Redesigning a nanobody against a RelE/ParE family toxin

The target is a type II toxin-antitoxin system RelE/ParE family toxin from Eubacteriales.

Target sequence: MYDISFFKDKNGKSPVLEYINKLEEKSSNDKRARVKLDKINKSFQLLREKGTTIGAPIIRNLEKNIYKIRVLDSRFFFLREGNTFVMISHFIKNTQKTPEKEKNIARKRWREFYDNISDK

Starting nanobody, numbered sequentially along the chain: EVQLVESGGGLVQPGGSLRLSCAASGFTRSVNQWAWFRQAPGKEREGVSGILTFGSIAYYADSVKGRFTISSDNAKNTVYLQMNSLRPEDTAVYYCARVDRLRSLVLDPSTYDYWGKGTLVTVSS

Co-folded model of the target and the binder:
């Protein structure tokens, strides 16, 4: 079984956790938000159980150790560090291709993650 | 208002096991986070284990990894701590804590809004 952790920025905030919290706030009055929240929850549980062997089309490798998991219209970038998956960013897909902007956010957070580790 | 009630504490010999439970009552949100903290006499309260009910993602202090297991039952609004291979150093009052959102500092007491009154665990011959 794998571990999941969440990227924190220099202010201690996790973009992925903040997204999940906001989605839950909407779910009391929005059925689409409730359904999406439930599916994200189940997808994270499956990721813990199976890891990246889930495979395409649900999980895809972007580059290096950066992966993307899709859940409905939501996409989560995560990195694999040993037995741990670190959730680094999320976006809503509104085109056929992943926007270059979202890939660059993931690359930036990947660098920030490893910069913090190497200082330890 | 959320209220937390711990149970399952007691006296046990070294190498023994205990299972702590903590039940929440009152209004609660579907995405939430639990932790167990402990405080031994003369020491500061320290984080033992935490769980995000979203994804069932568990965290452990190094001192308890491999010996303790946290789990939750969202339908019952209950968190559990299975404590195996208990040592005299595990003697403390154990507190259940909860927050109705996800936060990144899982084993930090300032993360949690709601606290139980504690249950005493004594590990002694």
């Amino acid at each position: 079984m794998y571990d999941i952790s969440f990227f924190k920025d220099k202010n201690g905030k996790s973009p992925v956790l903040e997204y999940i919290n906001k989605l839950e706030e909407k779910s009391s009055n929005d059925k689409r938000a409730r359904v999406k929240l439930d599916k994200i929850n189940k997808s994270f549980q499956l990721l813990r159980e199976k890891g990246t062997t889930i495979g395409a089309p649900i999980i895809r490798n972007l580059e290096k150790n950066i992966y993307k998991i899709r859940v409905l219209d939501s996409r989560f970038f995560f990195l694999r560090e040993g037995n741990t998956f670190v959730m680094i960013s999320h976006f809503i897909k509104n085109t056929q291709k992943t926007p270059e902007k979202e890939k660059n956010i993931a690359r930036k957070r990947w660098r920030e993650f490893y910069d913090n580790i190497s200082d330890k | 208002e959320v209220q937390l009630v711990e149970s399952g504490g007691g006296l046990v010999q070294p190498g023994g096991s205990l299972r702590l439970s903590c039940a929440a009552s009152g209004f609660t949100r579907s995405v939430n986070q639990w932790a167990w903290f402990r405080q031994a006499p003369g020491k500061e309260r320290e984080g033992v284990s935490g769980i995000l009910t979203f994804g069932s993602i568990a965290y452990y202090a190094d001192s308890v990894k491999g010996r303790f297991t946290i789990s939750s039952d969202n339908a019952k609004n209950t968190v559990y701590l299975q404590m195996n291979s208990l040592r005299p150093e595990d003697t403390a009052v154990y507190y259940c804590a909860r927050v109705d959102r996800l936060r990144s500092l899982v084993l930090d007491p300032s993360t949690y809004d709601y606290w139980g009154k504690g249950t005493l665990v004594t590990v002694s011959s």

All structures and binding outcomes here are computed predictions, with no experiments behind them.

The first variant, Ser30→Glu/Gly55→Val/Tyr59→Asn/Leu102→Ile in the nanobody, is predicted to bind the toxin far more loosely than the starting design. It has no reliable modelled complex, so only the old contacts offer clues. In the binder's CDR2 loop, Gly55 makes backbone hydrogen bonds to the toxin's Asn41 and Arg48, and valine may crowd that close approach. But Ser30 in CDR1 and Leu102 in CDR3 also touch the toxin, so the blame cannot be assigned.

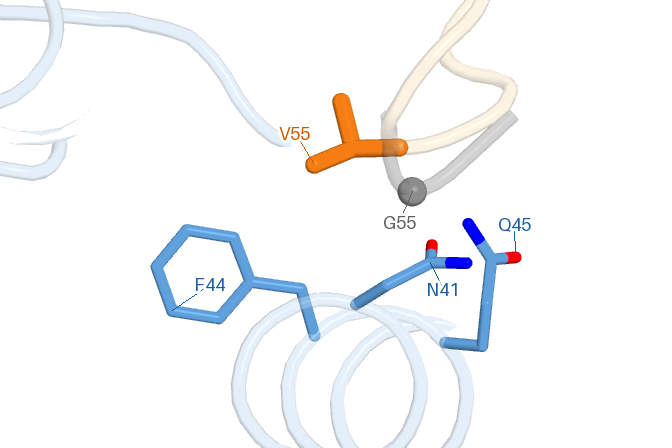
Gly55→Val near the toxin's Asn41, Phe44 and Gln45, with the old residue in gray, the new one in orange and target residues in blue. In every panel, a dashed line is a polar contact in that particular model; some don't hold up in repeat predictions, and the text doesn't count them.

Relative to the starting design, Ser30→Arg/Leu102→Ala/Ser104→Leu/Leu105→Arg makes the nanobody a better predicted binder, and this becomes the best design so far. Ser30 offered a hydrogen bond to the toxin's Glu24. Arg30 bonds to it through the backbone, adds a salt bridge to Asp38 and rests against Leu37 and the like-charged Arg34. In CDR3, Leu104 trades serine's hydrogen bond to the toxin's Gly12 for broader packing across Lys8, Lys13, Ser14 and Leu17. Ala102 loses the toxin's Ile20, and Arg105 finds no lasting partner. The new charge pair and packing plausibly drive the gain, though neither is tested alone.

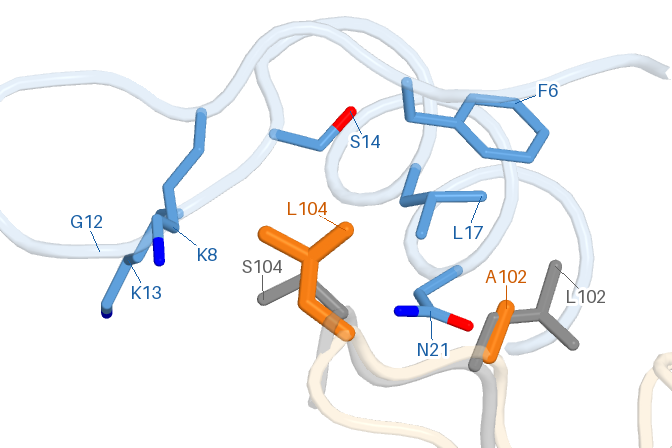
Ser104→Leu and Leu102→Ala beside the toxin's Lys8, Lys13, Ser14, Leu17 and Asn21.

With Ala102→Leu, the binder is expected to rank alongside the best design so far, which stays unchanged. Both residues touch the toxin's Leu17 and make a backbone hydrogen bond to Asn21. Leucine also reaches Ile20, but the binder's Val31 loses that same residue and Arg30 leaves the toxin's Leu37, so gains and losses may cancel.

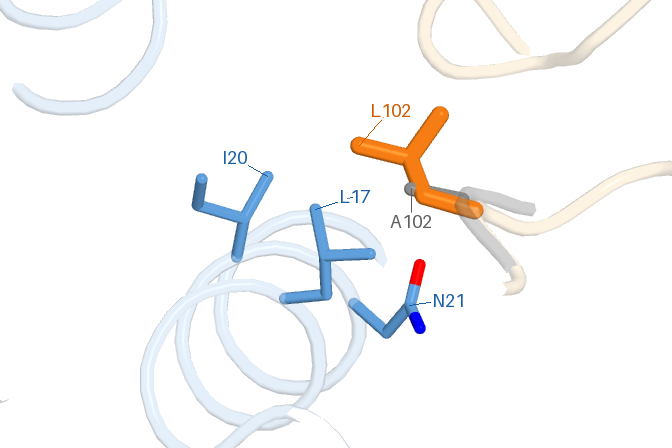
Ala102→Leu with the toxin's Leu17, Ile20 and Asn21.

The sequence containing Arg29→Tyr/Leu52→Pro is predicted to bind much more loosely and is set aside. The nanobody can no longer be placed convincingly on its target. Tyrosine cannot reproduce the salt bridge from Arg29 in CDR1 to the toxin's Glu24, while proline removes a leucine that lay against the toxin's Phe6 and may distort CDR2. Either could be responsible.

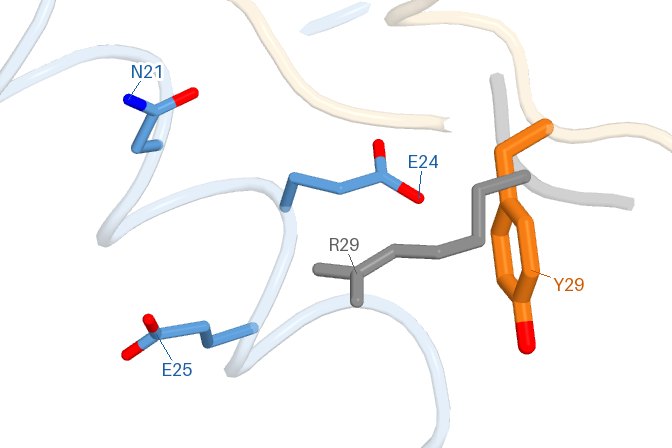
Arg29→Tyr near the toxin's Asn21, Glu24 and Glu25.

Compared with the best design so far, Ser56→Gly/Ala102→Leu gives a better binder in the predictions, and both replacements carry forward. Leu102 repeats the exchange of contacts that made little difference alone, which points to Gly56. Glycine keeps serine's backbone hydrogen bond to the toxin's Arg48, so the contacts do not explain the gain. Its greater backbone freedom may let CDR2 hold that bond with less strain.

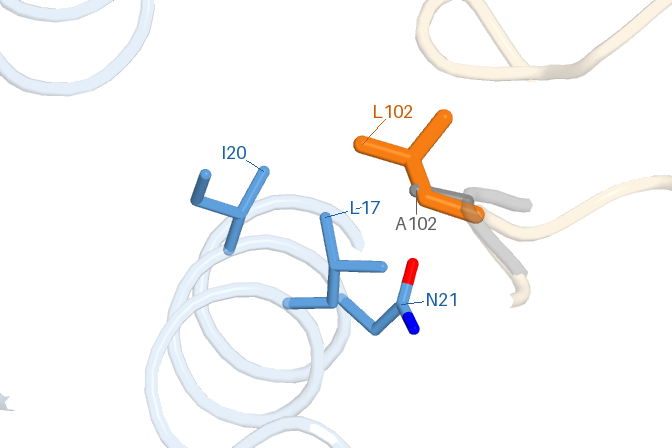
Ala102→Leu beside the target's Leu17, Ile20 and Asn21.

With Leu52→Tyr/Phe54→Asp/Gly55→Glu, predicted binding falls far below that of the best design so far. No dependable binding position emerges. The binder's Phe54 had occupied a largely hydrophobic patch on the toxin's helices, made of Ile20, Leu37, Ile40, Asn41 and Phe44. Burying negative charges there would probably be costly, though the larger tyrosine may contribute too.

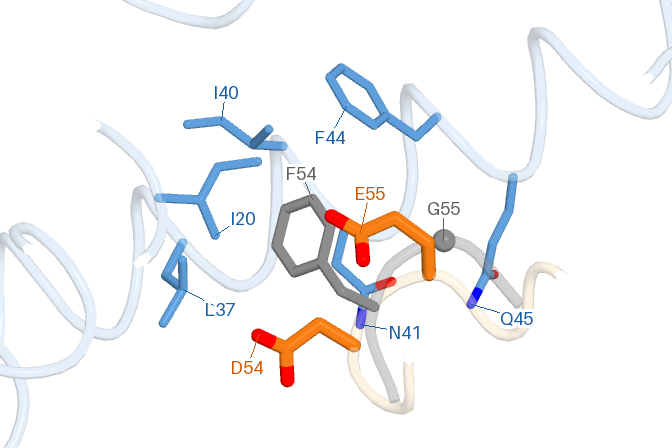
Gly55→Glu and Phe54→Asp overlaid on the earlier design's pose, near the toxin's Ile20, Leu37, Ile40, Asn41 and Phe44.

The sequence containing Gly55→Tyr is modelled as binding far more loosely. This replacement alone is enough to leave the complex unresolved. Glycine's backbone bonds to the toxin's Asn41 and Arg48 suggest that the loop presses against the helix, with little room for a side chain.

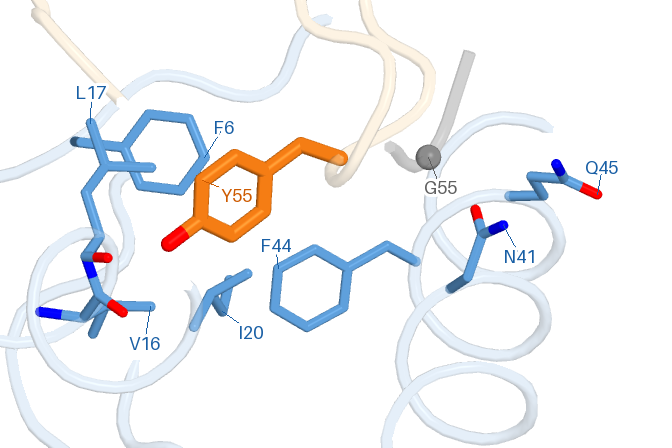
Gly55→Tyr overlaid on the earlier design's pose, among the toxin's Phe6, Leu17, Ile20, Asn41 and Phe44.

Relative to the best design so far, Arg30→Gln/Val31→Gly/Leu52→Phe/Phe54→His makes the nanobody a much poorer predicted binder. It also lands elsewhere on the toxin. His54 now meets the target's Asn65, Arg80 and Glu81, and Phe52 meets Glu81, Tyr114 and Ile117. Losing the salt bridge to the toxin's Asp38, along with hydrophobic side chains facing Leu37, may leave too little to hold the original site.

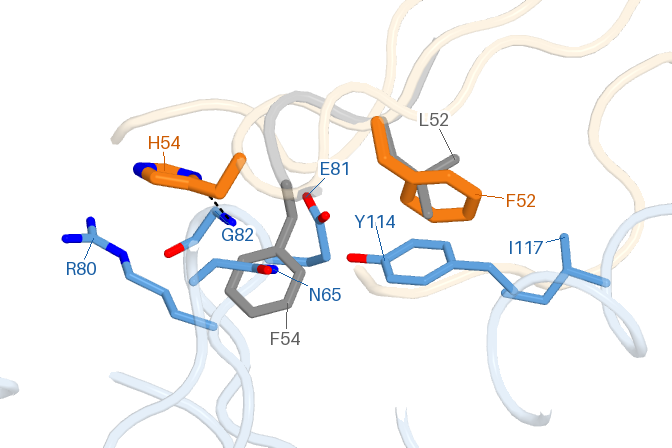
Phe54→His and Leu52→Phe, with the old binder overlaid on the new pose, near the toxin's Asn65, Arg80, Glu81, Tyr114 and Ile117.

With Phe54→Ile, the binder is predicted to rank above the best design so far and takes its place. Isoleucine keeps the toxin's Leu37, Ile40 and Asn41 but gives up Ile20 and Phe44, so added contact is not the reason. Perhaps a compact hydrophobic side chain fits against the helix more comfortably than a rigid ring.

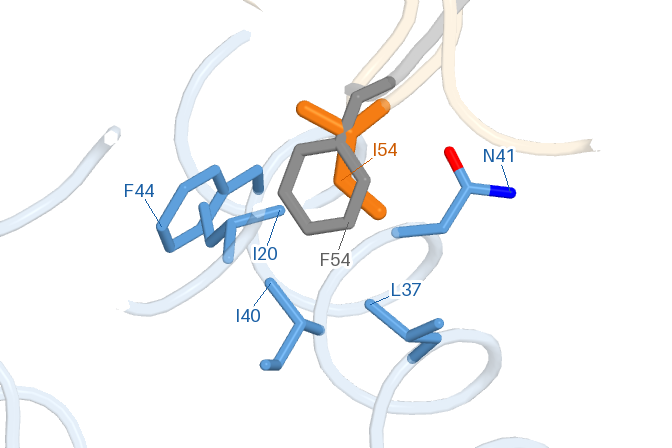
Phe54→Ile with the toxin's Ile20, Leu37, Ile40, Asn41 and Phe44.

The sequence containing Leu52→Val is expected to bind more loosely, so leucine stays. Leucine reaches Phe6 on a strand of the toxin, whereas valine makes no consistent contact. Both are hydrophobic, which suggests that valine is simply too short.

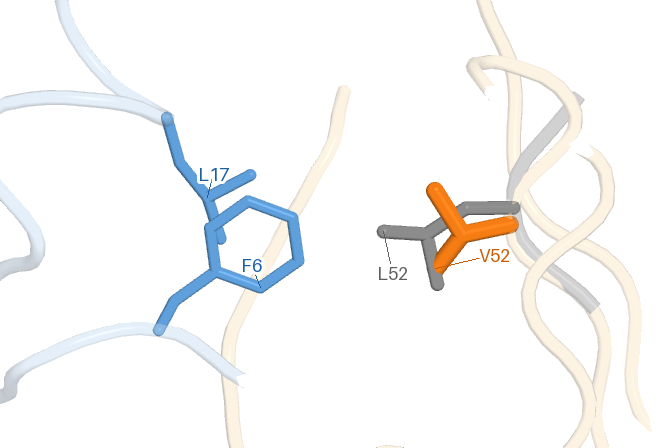
Leu52→Val near the toxin's Phe6 and Leu17.

Against the best design so far, Gly55→Asp/Arg103→Leu yields a far poorer predicted binder. Its placement on the toxin is uncertain. Arg103 in CDR3 only grazed the toxin's Leu17, so suspicion falls mainly on putting a charged side chain where glycine approached Asn41 and Arg48, although the two replacements are not separated.

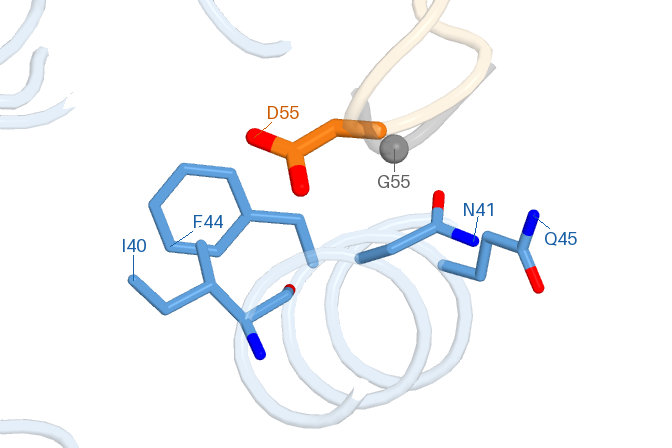
Gly55→Asp overlaid on the earlier design's pose, beside the toxin's Ile40, Asn41, Phe44 and Gln45.

With Val31→Trp/Leu52→Ile/Leu104→Val, the nanobody ranks above the best design so far in computed binding, and all three replacements are kept. In CDR1, Trp31 retains valine's contacts with the toxin's Glu24 and Leu37, and its broad ring extends to Asn41. Ile52 still reaches the target's Phe6, while the smaller Val104 holds Lys8 and Ser14 but releases Lys13 and Leu17. Elsewhere, the binder's Ile54 picks up the toxin's Ile20, and the toxin's Glu25 gains packing from Arg29 and a salt bridge from Arg101. The benefit may come from this wider settling, and no single replacement can claim it.

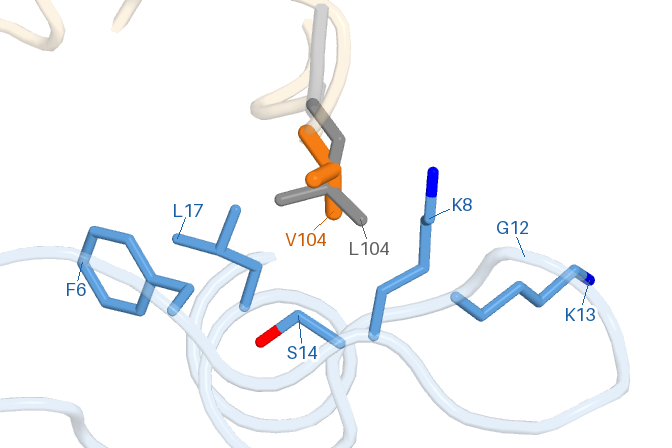
Leu104→Val beside the toxin's Lys8, Lys13, Ser14 and Leu17.

The sequence containing Trp31→Ile/Ile54→Phe/Val104→Gly/Arg105→Tyr is predicted to bind far more loosely. Ile31 falls short of the toxin's Asn41, Gly104 gives up most of valine's packing, and both arginine contacts with the toxin's Glu25 disappear. Phe54 regains the target's Phe44, but that ring has already fared worse than isoleucine. Tyr105 removes a positive charge near the toxin's Lys8 and lies against Lys8 and Gly12, yet any benefit seems to be outweighed.

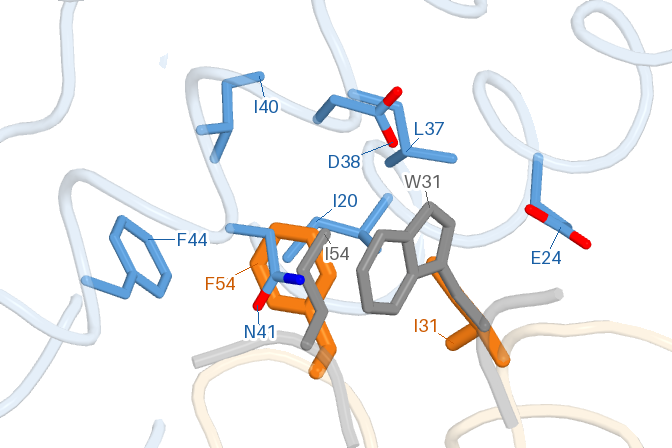
Ile54→Phe and Trp31→Ile with the toxin's Ile20, Glu24, Leu37, Asn41 and Phe44.

Relative to the best design so far, Leu102→Val makes the nanobody a far poorer binder in the predictions. Valine keeps the toxin's Leu17 and the backbone bond to Asn21, but no longer nestles against Ile20 or Asn21. Short reach is unlikely to be the whole story, since alanine roughly matched leucine in an earlier design. Valine's branch next to the backbone may strain CDR3, or the interface may have come to depend more on leucine.

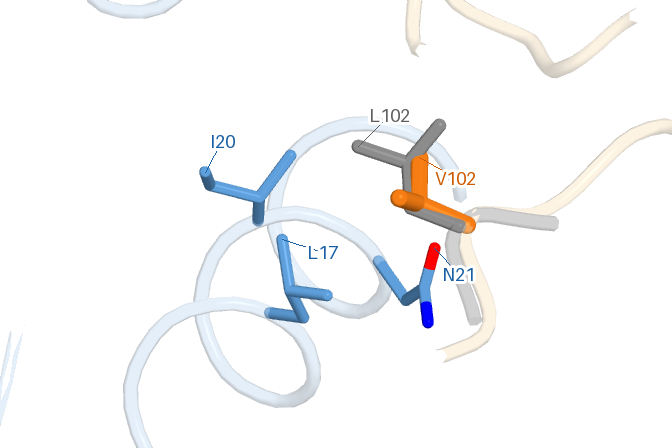
Leu102→Val near the toxin's Leu17, Ile20 and Asn21.

With Arg29→Tyr/Ile54→Ser/Gly56→Ala/Leu102→Ile, the binder is expected to rank far below the best design so far. There is no trustworthy complex to inspect, and any of the four could contribute. Tyrosine replaces an arginine beside the toxin's Glu24 and Glu25, serine strips hydrophobic packing from position 54, alanine restricts CDR2, and isoleucine again branches near the backbone at 102.

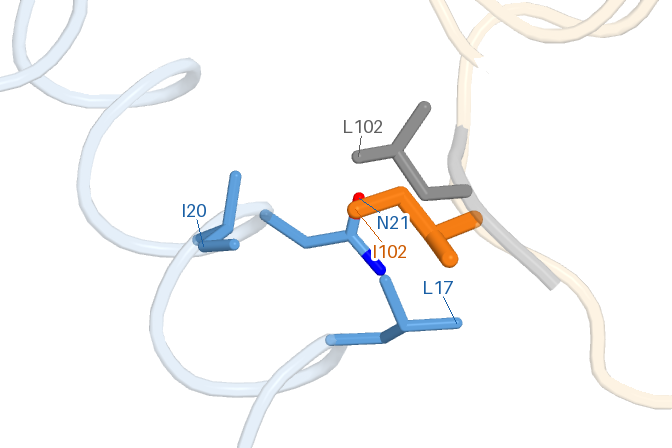
Leu102→Ile overlaid on the earlier design's pose, near the toxin's Leu17, Ile20 and Asn21.

The best design overall therefore carries Ser30→Arg/Val31→Trp/Leu52→Ile/Phe54→Ile/Ser56→Gly/Ser104→Val/Leu105→Arg. It is predicted to bind far better than the start, with a confidently modelled interface.

Final sequence: EVQLVESGGGLVQPGGSLRLSCAASGFTRRWNQWAWFRQAPGKEREGVSGIITIGGIAYYADSVKGRFTISSDNAKNTVYLQMNSLRPEDTAVYYCARVDRLRVRVLDPSTYDYWGKGTLVTVSS

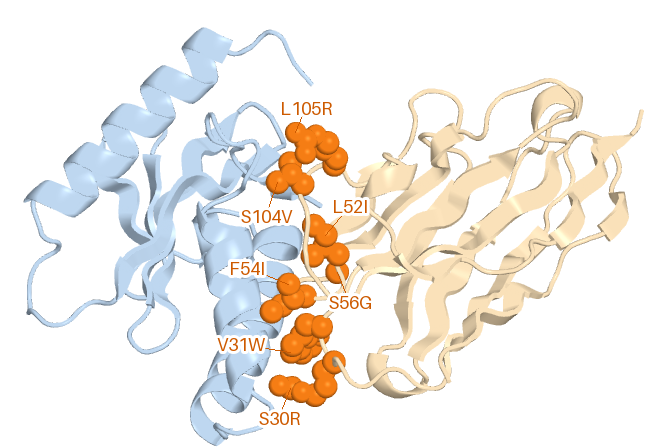
The whole final complex, with the toxin in pale blue, the nanobody in pale orange and side chains that differ from the start as orange spheres.

For this toxin, the predictions favor a close-fitting, hydrophobic CDR2. Isoleucine at 54 covers the target's Ile20, Leu37 and Ile40, leucine or isoleucine at 52 reaches Phe6, and the unchanged Ile57 lies on Ile4 and Phe6. Glycines at binder positions 55 and 56 suit the backbone bonding around the toxin's Asn41 and Arg48. In CDR3, they favor leucine at 102 against the target's Leu17, Ile20 and Asn21.

Around that core, with support only from combined replacements, the favored designs have tryptophan at 31, a modest hydrophobic side chain at 104, and arginines at 29 and 30 facing the toxin's acidic Glu24, Glu25 and Asp38. The binder's Arg101, never varied, pairs with the target's Glu18 and Glu25. The predictions argue against adding a side chain at 55, using valine at 52 or 102 and, more tentatively, putting a polar or charged residue at 54.